The target was the PurS subunit of phosphoribosylformylglycinamidine synthase, an enzyme of purine biosynthesis, from Candidatus Bathyarchaeota archaeon. Every structure and every binding outcome described here was computed; none was measured in a laboratory.

Target sequence: MSKVWSICVSYRDEEFDPLGRRTAWEIQDMGISGVGGVKTVQVFQLVGRLDEGEVRMLCEELLHDPIIQQYSYIEGIDASPLFKASNTWSVEVKLKPGVFDSLAESVFKGAEVIGIHSIERVETYMVYLVRGNLSYEKVELLCRRCLANPIIHNYKIHPPLNSNG

The starting binder was an 84-residue helical minibinder.

Starting binder sequence: SMNQGLFNDLTDAMEGMQYSLKRAKTLAEAEHLLSVVKKARGHVKERLKQVAKDPFWFAKLKKLQKQLNELHKKIEAKVKELGS

Computed backbone of the complex, before any changes:
């Protein structure tokens, strides 16, 4: 029976996350205060007859560079619980239906090169973890101005866990 | 490629540190840059071991290593300046 796996790849340190750093600079250029930093998480969603060993092999051999990146994964389509934290907004940015996902295609082909043929479908999306004391309205503004291109993306906003600081 | 990805990421981090170094006003800021450049140098050293038999990537990463070593010295000088 086919399973769904969500694999999350991120940088261990914000300083080595180029998209996160560029995004943080763009937010400051907009004059929006209250953002302490931005991290990005690359999510790979795999559908297929994959076991955990094959998922780990994909992570280790194809999807992350252990020198500066880390990974985690779950069985299931909803990775959002992995990003819930106090003082952190989580924004999922996904391609609209019909937009070609070239990274997904590269992952599919790369998996075949390393001997994994059980993947039926790959989808990818980006998660922006925006640390700071922000209103929902400010985060919506960030999505429309910085995090997403409305021509090709949809986005979904997850607020921080209750304040527990 | 994974080598190209790491090279690009560390080059971007180096450029960011150079920008921040020009604007560093406090000892804490300079010490933060020191910690980051040390991590970046460690990452290059680790990948150099893995590409020892790849002349293209070895040469390319040795150049980056030289640049990071030079940046490290500049950051150390800033730490001394702000700590006096």
């Amino acid at each position: 029976m086919s399973k769904v796996w969500s694999i999350c790849v991120s940088y261990r340190d914000e300083e080595f996350d180029p998209l996160g750093r560029r995004t943080a600079w763009e937010i400051q250029d907009m004059g929006i205060s209250g953002v302490g930093g931005v991290k990005t998480v690359q999510v790979f969603q795999l559908v297929g007859r994959l076991d955990e060993g094959e998922v780990r092999m994909l992570c280790e051999e194809l999807l992350h560079d252990p020198i500066i990146q880390q990974y985690s994964y779950i069985e299931g389509i909803d990775a959002s619980p992995l990003f819930k934290a106090s003082n952190t907004w989580s924004v999922e940015v996904k391609l609209k239906p019909g937009v070609f996902d070239s990274l997904a295609e590269s992952v599919f082909k790369g998996a075949e090169v390393i001997g994994i043929h059980s993947i039926e479908r790959v989808e990818t999306y980006m998660v922006y973890l925006v640390r700071g004391n922000l209103s929902y309205e400010k985060v919506e503004l960030l999505c429309r101005r910085c995090l997403a291109n409305p021509i090709i993306h949809n986005y979904k906003i997850h607020p921080p866990l209750n304040s527990n600081g | 490629s994974m080598n190209q990805g790491l090279f690009n990421d560390l080059t971007d981090a180096m450029e960011g540190m150079q920008y921040s170094l020009k604007r560093a006003k406090t000892l804490a800021e300079a010490e933060h840059l020191l910690s980051v450049v040390k991590k970046a140098r460690g990452h290059v050293k680790e990948r150099l071991k893995q590409v020892a038999k790849d002349p293209f990537w070895f040469a390319k990463l040795k150049k980056l290593q030289k640049q990071l070593n030079e940046l490290h010295k500049k950051i150390e000088a800033k730490v001394k300046e702000l700590g006096s």

In the model, two binder helices lay against a target surface built from Tyr11, the loop around Asp13, Glu15 and Phe16, a helix bearing Pro18 and Arg21, and the loop from His64 to Ile68. From the first helix, the binder's Leu6 rested on the target's Ile67 and Ile68, Asp9 hydrogen-bonded to Tyr11, Leu10 and Ala13 covered Phe16, and Asp12 paired with Arg21. From the second, the binder's His32 met Glu15, Val36 and Ala40 lay on Phe16, Lys39 paired with Asp13, His43 reached Phe16, Ile67 and Ile68, and Arg47 paired with Asp65. This design was the first parent sequence.

The first variant carried R47N and Q50I, both on the binder's second helix. Arg47 had formed a salt bridge with the target's Asp65 and lain on Ile67, while Gln50 had only grazed Ile67. A predicted decline followed, and the parent sequence was kept. The model gave no reliable placement for the new side chains. Asn47 has no charge to offer Asp65, a plausible contributor, though the two edits were not separated.

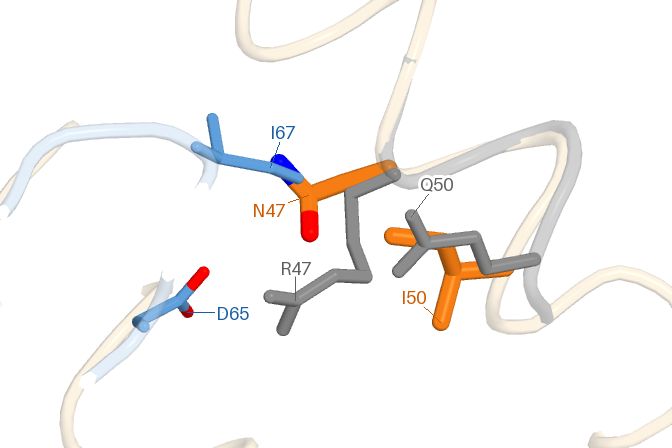
Close-up of R47N and Q50I laid onto the parent pose, with the old side chains in gray, the new ones in orange and the target's Asp65 and Ile67 in blue. Only one of the repeated predictions is pictured each time, with dashes for its possible hydrogen bonds; the discussion ignores those that don't recur across predictions.

The next variant combined D9E with R47F. The binder's Asp9 had hydrogen-bonded to the target's Tyr11 and touched Pro18 and Ile68; Arg47 held the salt bridge to Asp65. Judged against the parent sequence, the predicted effect of the pair was a reduction, and neither edit was retained. No dependable pose was obtained. Phenylalanine cannot replace a positive charge beside Asp65, which may have contributed alongside the longer acid at position 9.

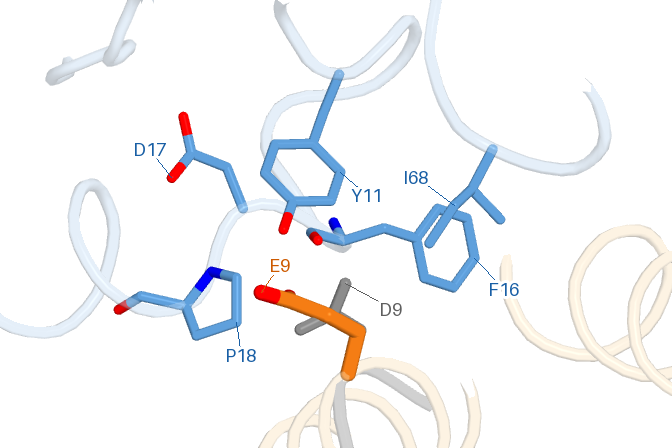
Close-up of D9E laid onto the parent pose, with the target's Tyr11, Pro18 and Ile68 among the residues drawn.

G16K was then tested alone. Gly16, on the binder's first helix, had made only a marginal contact with the target's Arg21. With G16K in place, the binder plausibly bound the target worse, by prediction, and the parent sequence stood. The lysine could not be placed with confidence. A likely reason is charge: the edit set a long, positive side chain near the target's Arg21 and Arg22.

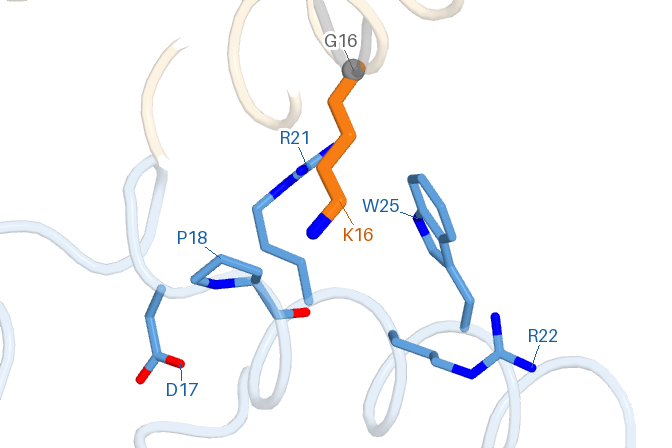
Close-up of G16K laid onto the parent pose, with the target's Arg21, Arg22 and Trp25 among the residues drawn.

L10F and D12N were introduced together on the first helix. The binder's Leu10 had covered the target's Phe16, and Asp12 had touched Pro18, paired with Arg21 and hydrogen-bonded to it through its own backbone. Taken together, the edits appeared to disfavor binding in the predictions, and the parent sequence was unchanged. No trustworthy contacts were modelled. Asparagine lacks the negative charge that had faced Arg21, but the larger ring at position 10 could equally have mattered.

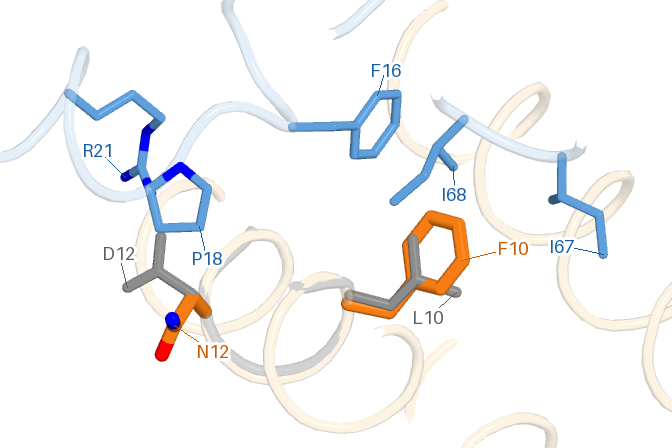
Close-up of D12N and L10F laid onto the parent pose, with the target's Phe16, Pro18 and Arg21 among the residues drawn.

L10V followed as a single edit, at the leucine that had lain on the target's Phe16. Under L10V, predicted binding was essentially unaffected, and the parent sequence was retained. Val10 gave up Phe16 and came only marginally near Ile68, while the binder's Leu6 and Asp9 lost their contacts with Ile68. Valine is smaller but still nonpolar, which may be why the contact losses carried so little predicted cost.

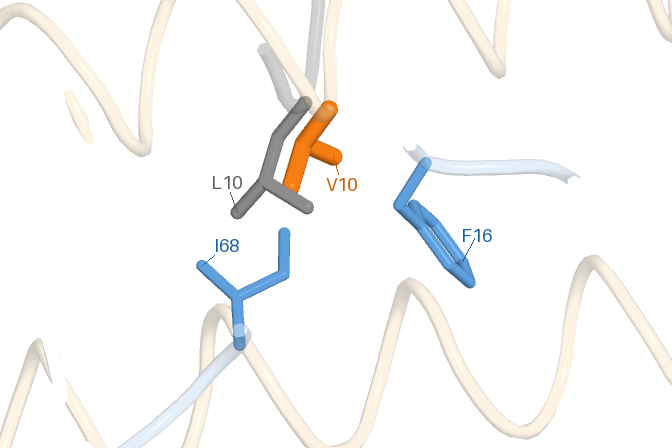
Close-up of L10V, with the target's Phe16 and Ile68.

Two edits came next, M2R and H43W. The binder's Met2 had rested on the target's Asp65, and His43 had lain across Phe16, Ile67 and Ile68 while its side chain hydrogen-bonded to the backbone of Ile67. The change was predicted to bring a decline, so neither edit was kept. The contacts were not resolved reliably. Tryptophan is much bulkier than histidine and may have fitted poorly, but the variant did not isolate it from M2R.

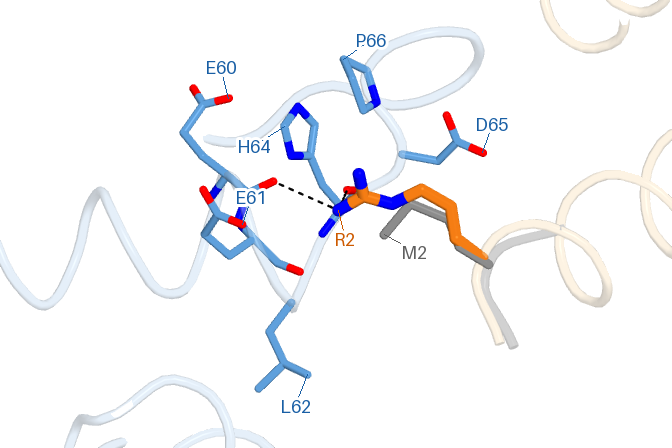
Close-up of M2R, with the target's Glu60, His64 and Asp65 among the residues drawn.

The same two positions were changed again, this time to M2E and H43Y, from the same parent contacts with Asp65 and with Phe16, Ile67 and Ile68. Relative to the parent sequence, the predicted effect was a reduction, and the edits were dropped. Again no firm pose emerged. Glu2 would bring a negative charge towards the target's Asp65, a probable source of repulsion, although H43Y may have shared in the loss.

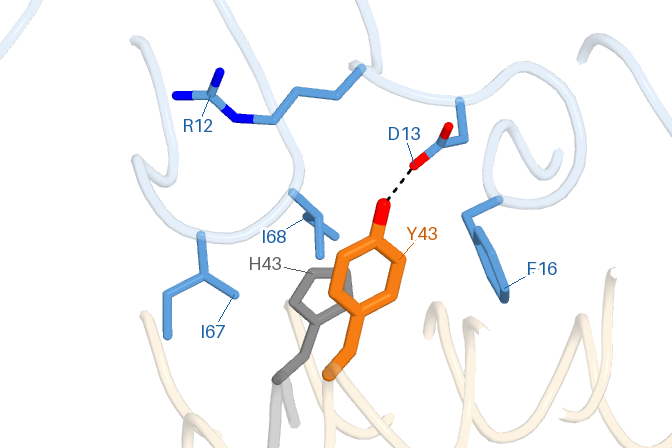
Close-up of H43Y, with the target's Asp13, Phe16, Ile67 and Ile68 among the residues drawn.

S20K changed a binder residue late in the first helix that had no steady contact with the target. With S20K in place, the binder plausibly bound the target much better, by prediction, and the variant became the new parent sequence. Lys20 had no steady contact either, so the contacts did not explain the size of the gain. A general attraction between the added positive charge and acidic target residues is possible, but unproven.

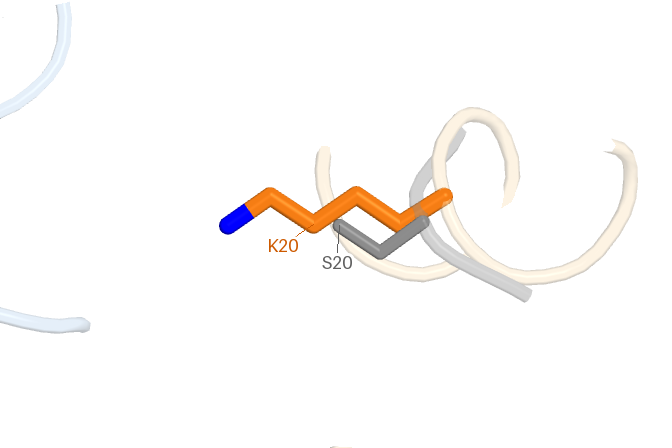
Close-up of S20K, with no target residue close enough to be drawn.

D9E returned, now with E46D. The binder's Asp9 still held the target's Tyr11 and touched Pro18 and Ile68; Glu46 lay on Ile67. Taken together, these edits appeared to disfavor binding strongly in the predictions, and the parent sequence remained. The new contacts were not placed reliably. Both edits preserved charge and altered only length, so side-chain reach is the likelier issue, at one position or both.

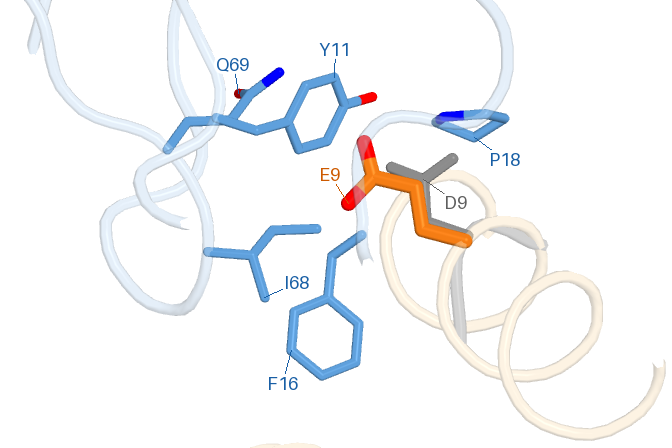
Close-up of D9E laid onto the parent pose, with the target's Tyr11, Pro18 and Ile68 among the residues drawn.

M2R was then paired with E46Q. The binder's Met2 had touched the target's His64 and Asp65, and Glu46 had lain on Ile67. Under this pair, predicted binding was better, and both edits passed into the new parent sequence. The side chain of Arg2 hydrogen-bonded to the backbone of Glu60 and His64 and stayed against Asp65; Gln46 kept its place on Ile67, and Lys20 gained a salt bridge with Glu15. A positive, hydrogen-bonding residue suits this acidic edge, though E46Q may also have helped.

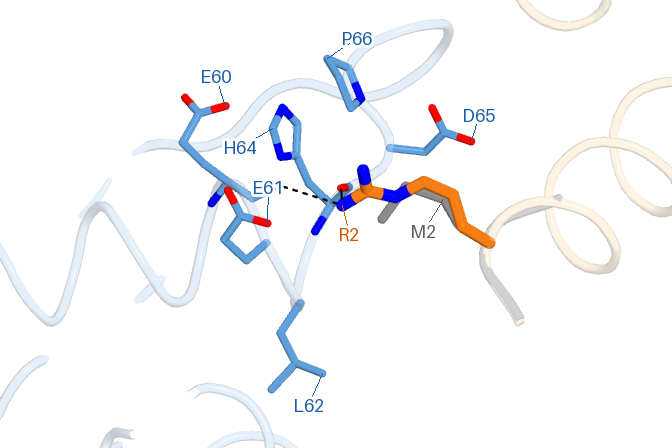
Close-up of M2R, with the target's Glu60, His64 and Asp65 among the residues drawn.

The following variant joined D12W to A40V. The binder's Asp12 had paired with the target's Arg21 and touched Pro18, and Ala40 had lain on Phe16. A steep predicted decline resulted, and the parent sequence was kept. No reliable pose was found. Tryptophan removed the charge that had matched Arg21 and added considerable bulk, a reasonable explanation that still leaves A40V's share unknown.

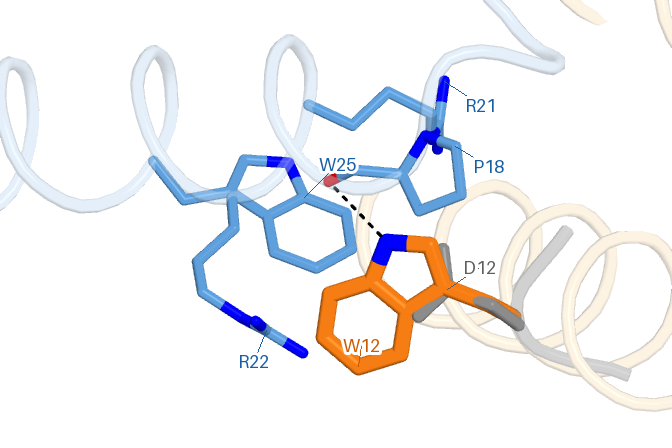
Close-up of D12W, with the target's Pro18, Arg21, Arg22 and Trp25.

L10V was tried again in the improved background, where the binder's Leu10 still covered the target's Phe16. Judged against the parent sequence, the predicted effect was neutral, and the edit was not adopted. Val10 again came only marginally near Ile68. Leu6 and Asp9 lost Ile68, and Lys20 lost its salt bridge with Glu15, while the binder's Tyr19 gained contact with Trp25. That gain may have offset some of the losses.

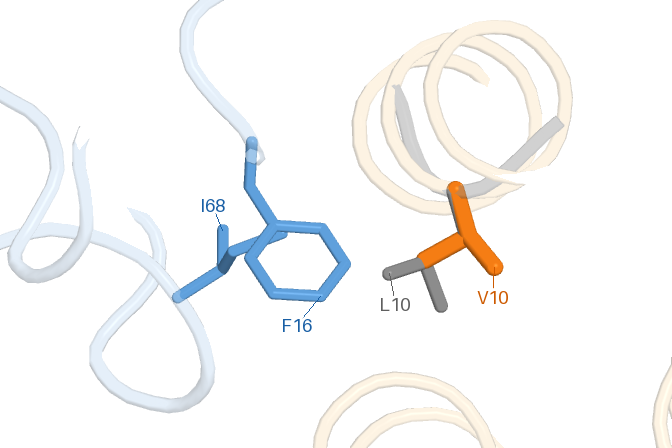
Close-up of L10V in the later parent sequence, with the target's Phe16 and Ile68.

D12N and R47K came together, each at a binder residue holding a salt bridge: Asp12 with the target's Arg21, Arg47 with Asp65. With both in place, the binder plausibly bound the target worse, by prediction, and the parent sequence stood. Asn12 kept Pro18 and hydrogen bonds to Arg21, and Lys47 kept Ile67, but both salt bridges were gone, as was that of Lys20 with Glu15. A new hydrogen bond from Arg2 to the backbone of Glu61 evidently did not compensate. Lost charge pairing is the simplest reading.

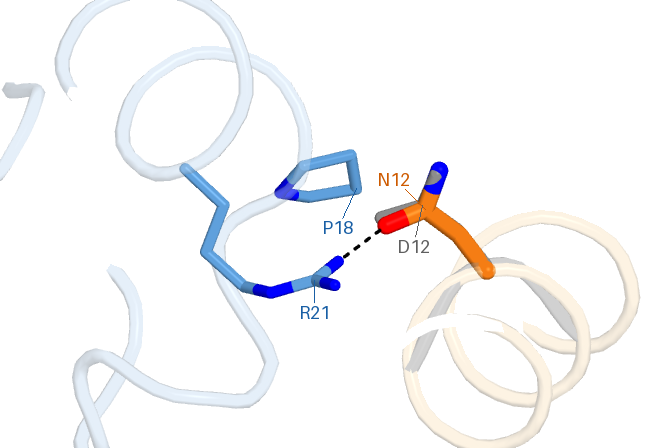
Close-up of D12N, with the target's Pro18 and Arg21.

K39L and H43V replaced two polar residues of the second helix. The binder's Lys39 had paired with the target's Asp13 and touched Phe16, and His43 had lain on Phe16, Ile67 and Ile68. Taken together, the edits appeared to disfavor binding severely in the predictions, and neither was kept. The modelled binder took a different pose, with Leu39 on Leu62, Ser106 and Val107 and Val43 on Gly110 and Val113. Losing the charge opposite Asp13 may have loosened the original placement.

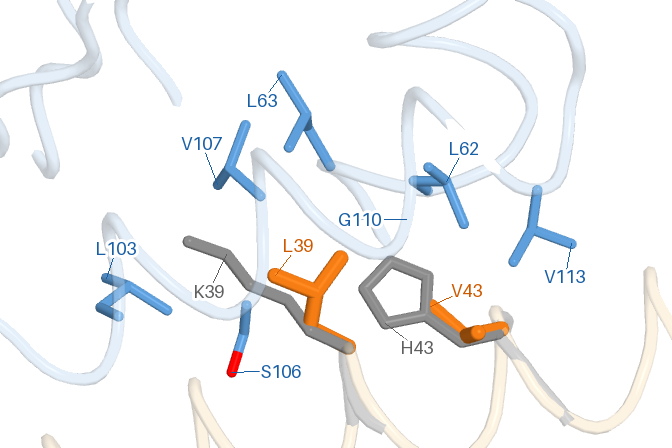
Close-up of K39L and H43V, the old binder laid onto the new pose, with the target's Leu62, Val107 and Val113 among the residues drawn.

G16A and A40G moved one methyl group's worth of bulk in opposite directions. The binder's Gly16 had barely met the target's Arg21, and Ala40 had lain on Phe16. Under these edits, predicted binding was better, and the variant became the parent sequence. Ala16 now rested on Arg21 and Trp25, Gly40 kept only a trace of contact with Phe16, and Asp12 lost its backbone hydrogen bond to Arg21. The small nonpolar gain at position 16 is a likely contributor, but the pair was not separated.

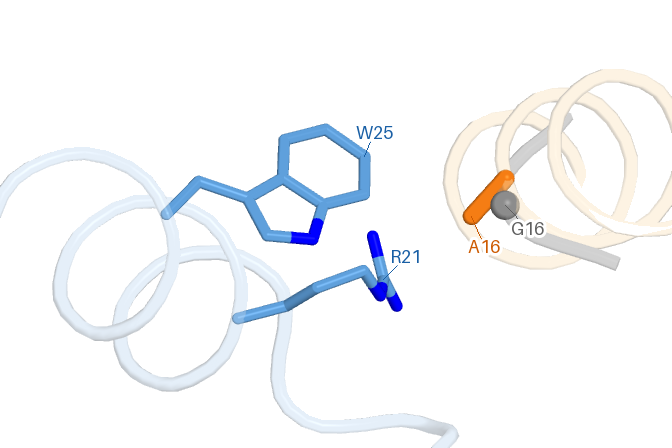
Close-up of G16A, with the target's Arg21 and Trp25.

L6I and K39P were tested next. The binder's Leu6 had lain on the target's Ile67 and Ile68, and Lys39 had paired with Asp13 beside Phe16. The change brought a large predicted decline, and the parent sequence was unchanged. No dependable contacts were modelled. Proline disfavors a helix and carries no charge for Asp13, so K39P is the more suspect edit, without proof that L6I was harmless.

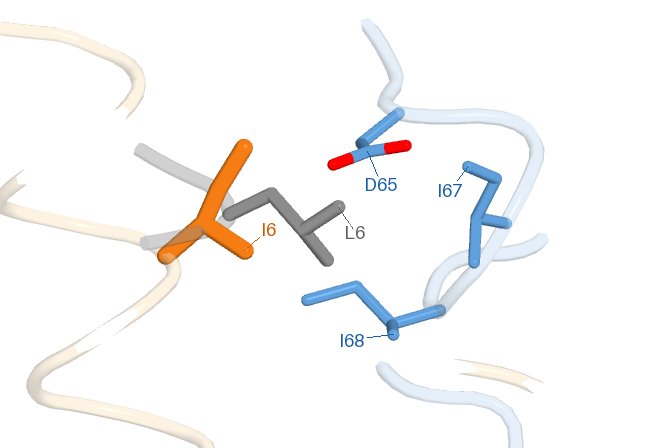
Close-up of L6I, with the target's Asp65, Ile67 and Ile68.

Finally, R2D altered the arginine acquired earlier, whose side chain had hydrogen-bonded to the backbone of the target's Glu60 and His64 and lain against Asp65. Judged against the parent sequence, the predicted effect of this single edit was a severe reduction, and Arg2 stayed. The new residue had no reliable placement. Reversing the charge beside Asp65 and the neighbouring glutamates probably turned attraction into repulsion.

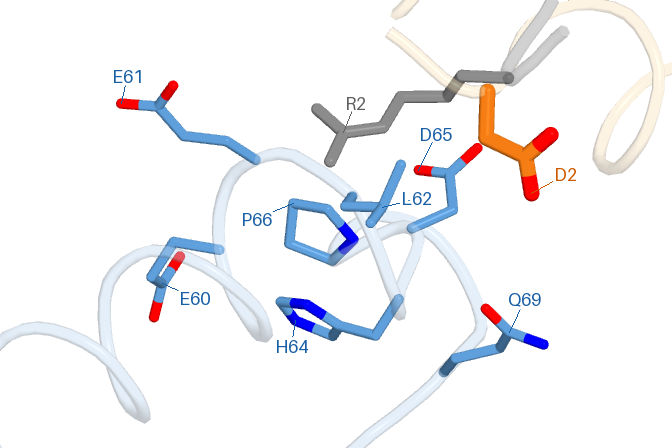
Close-up of R2D laid onto the parent pose, with the target's Glu60, His64 and Asp65 among the residues drawn.

The overall best design was therefore the parent sequence carrying M2R, G16A, S20K, A40G and E46Q, predicted to bind far better than the starting binder.

Final binder sequence: SRNQGLFNDLTDAMEAMQYKLKRAKTLAEAEHLLSVVKKGRGHVKQRLKQVAKDPFWFAKLKKLQKQLNELHKKIEAKVKELGS

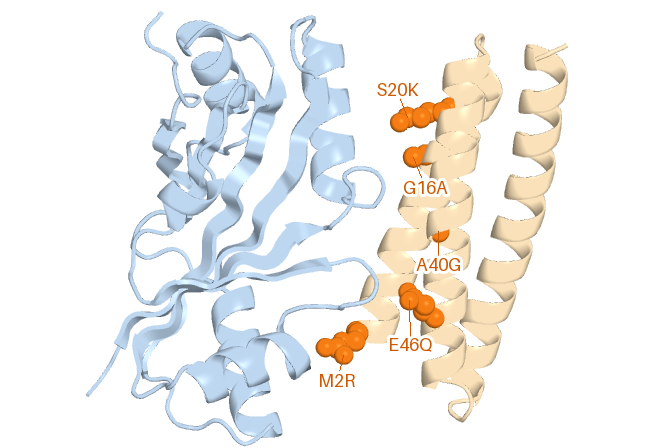
The whole final complex, with the target in pale blue, the binder in pale orange and the side chains that differ from the start as orange spheres.

The predictions favored a binder that matched this target's charges around a nonpolar center. At the acidic edge near Glu60 and Asp65, a positive residue was favored at binder position 2, where aspartate alone was strongly disfavored; Arg47 was also best left in place, since every variant replacing it fared worse, always with a partner edit. Asp12 suited Arg21, and Lys39 suited Asp13, with the same reservation about paired edits. Asp9 appeared preferable to the longer glutamate opposite Tyr11.

Around Phe16, Ile67 and Ile68, the modelled interface used Leu6, Leu10, Ala13, Val36 and His43. Position 10 tolerated valine, whereas every tested replacement of His43 accompanied a decline. Position 16 favored a small residue: lysine was disfavored there, while alanine arrived with a gain shared with A40G. Lysine at position 20 was strongly favored for reasons the contacts left open. The main things to avoid were negative charge beside Asp65, positive bulk beside Arg21, and the loss of several charge pairs at once.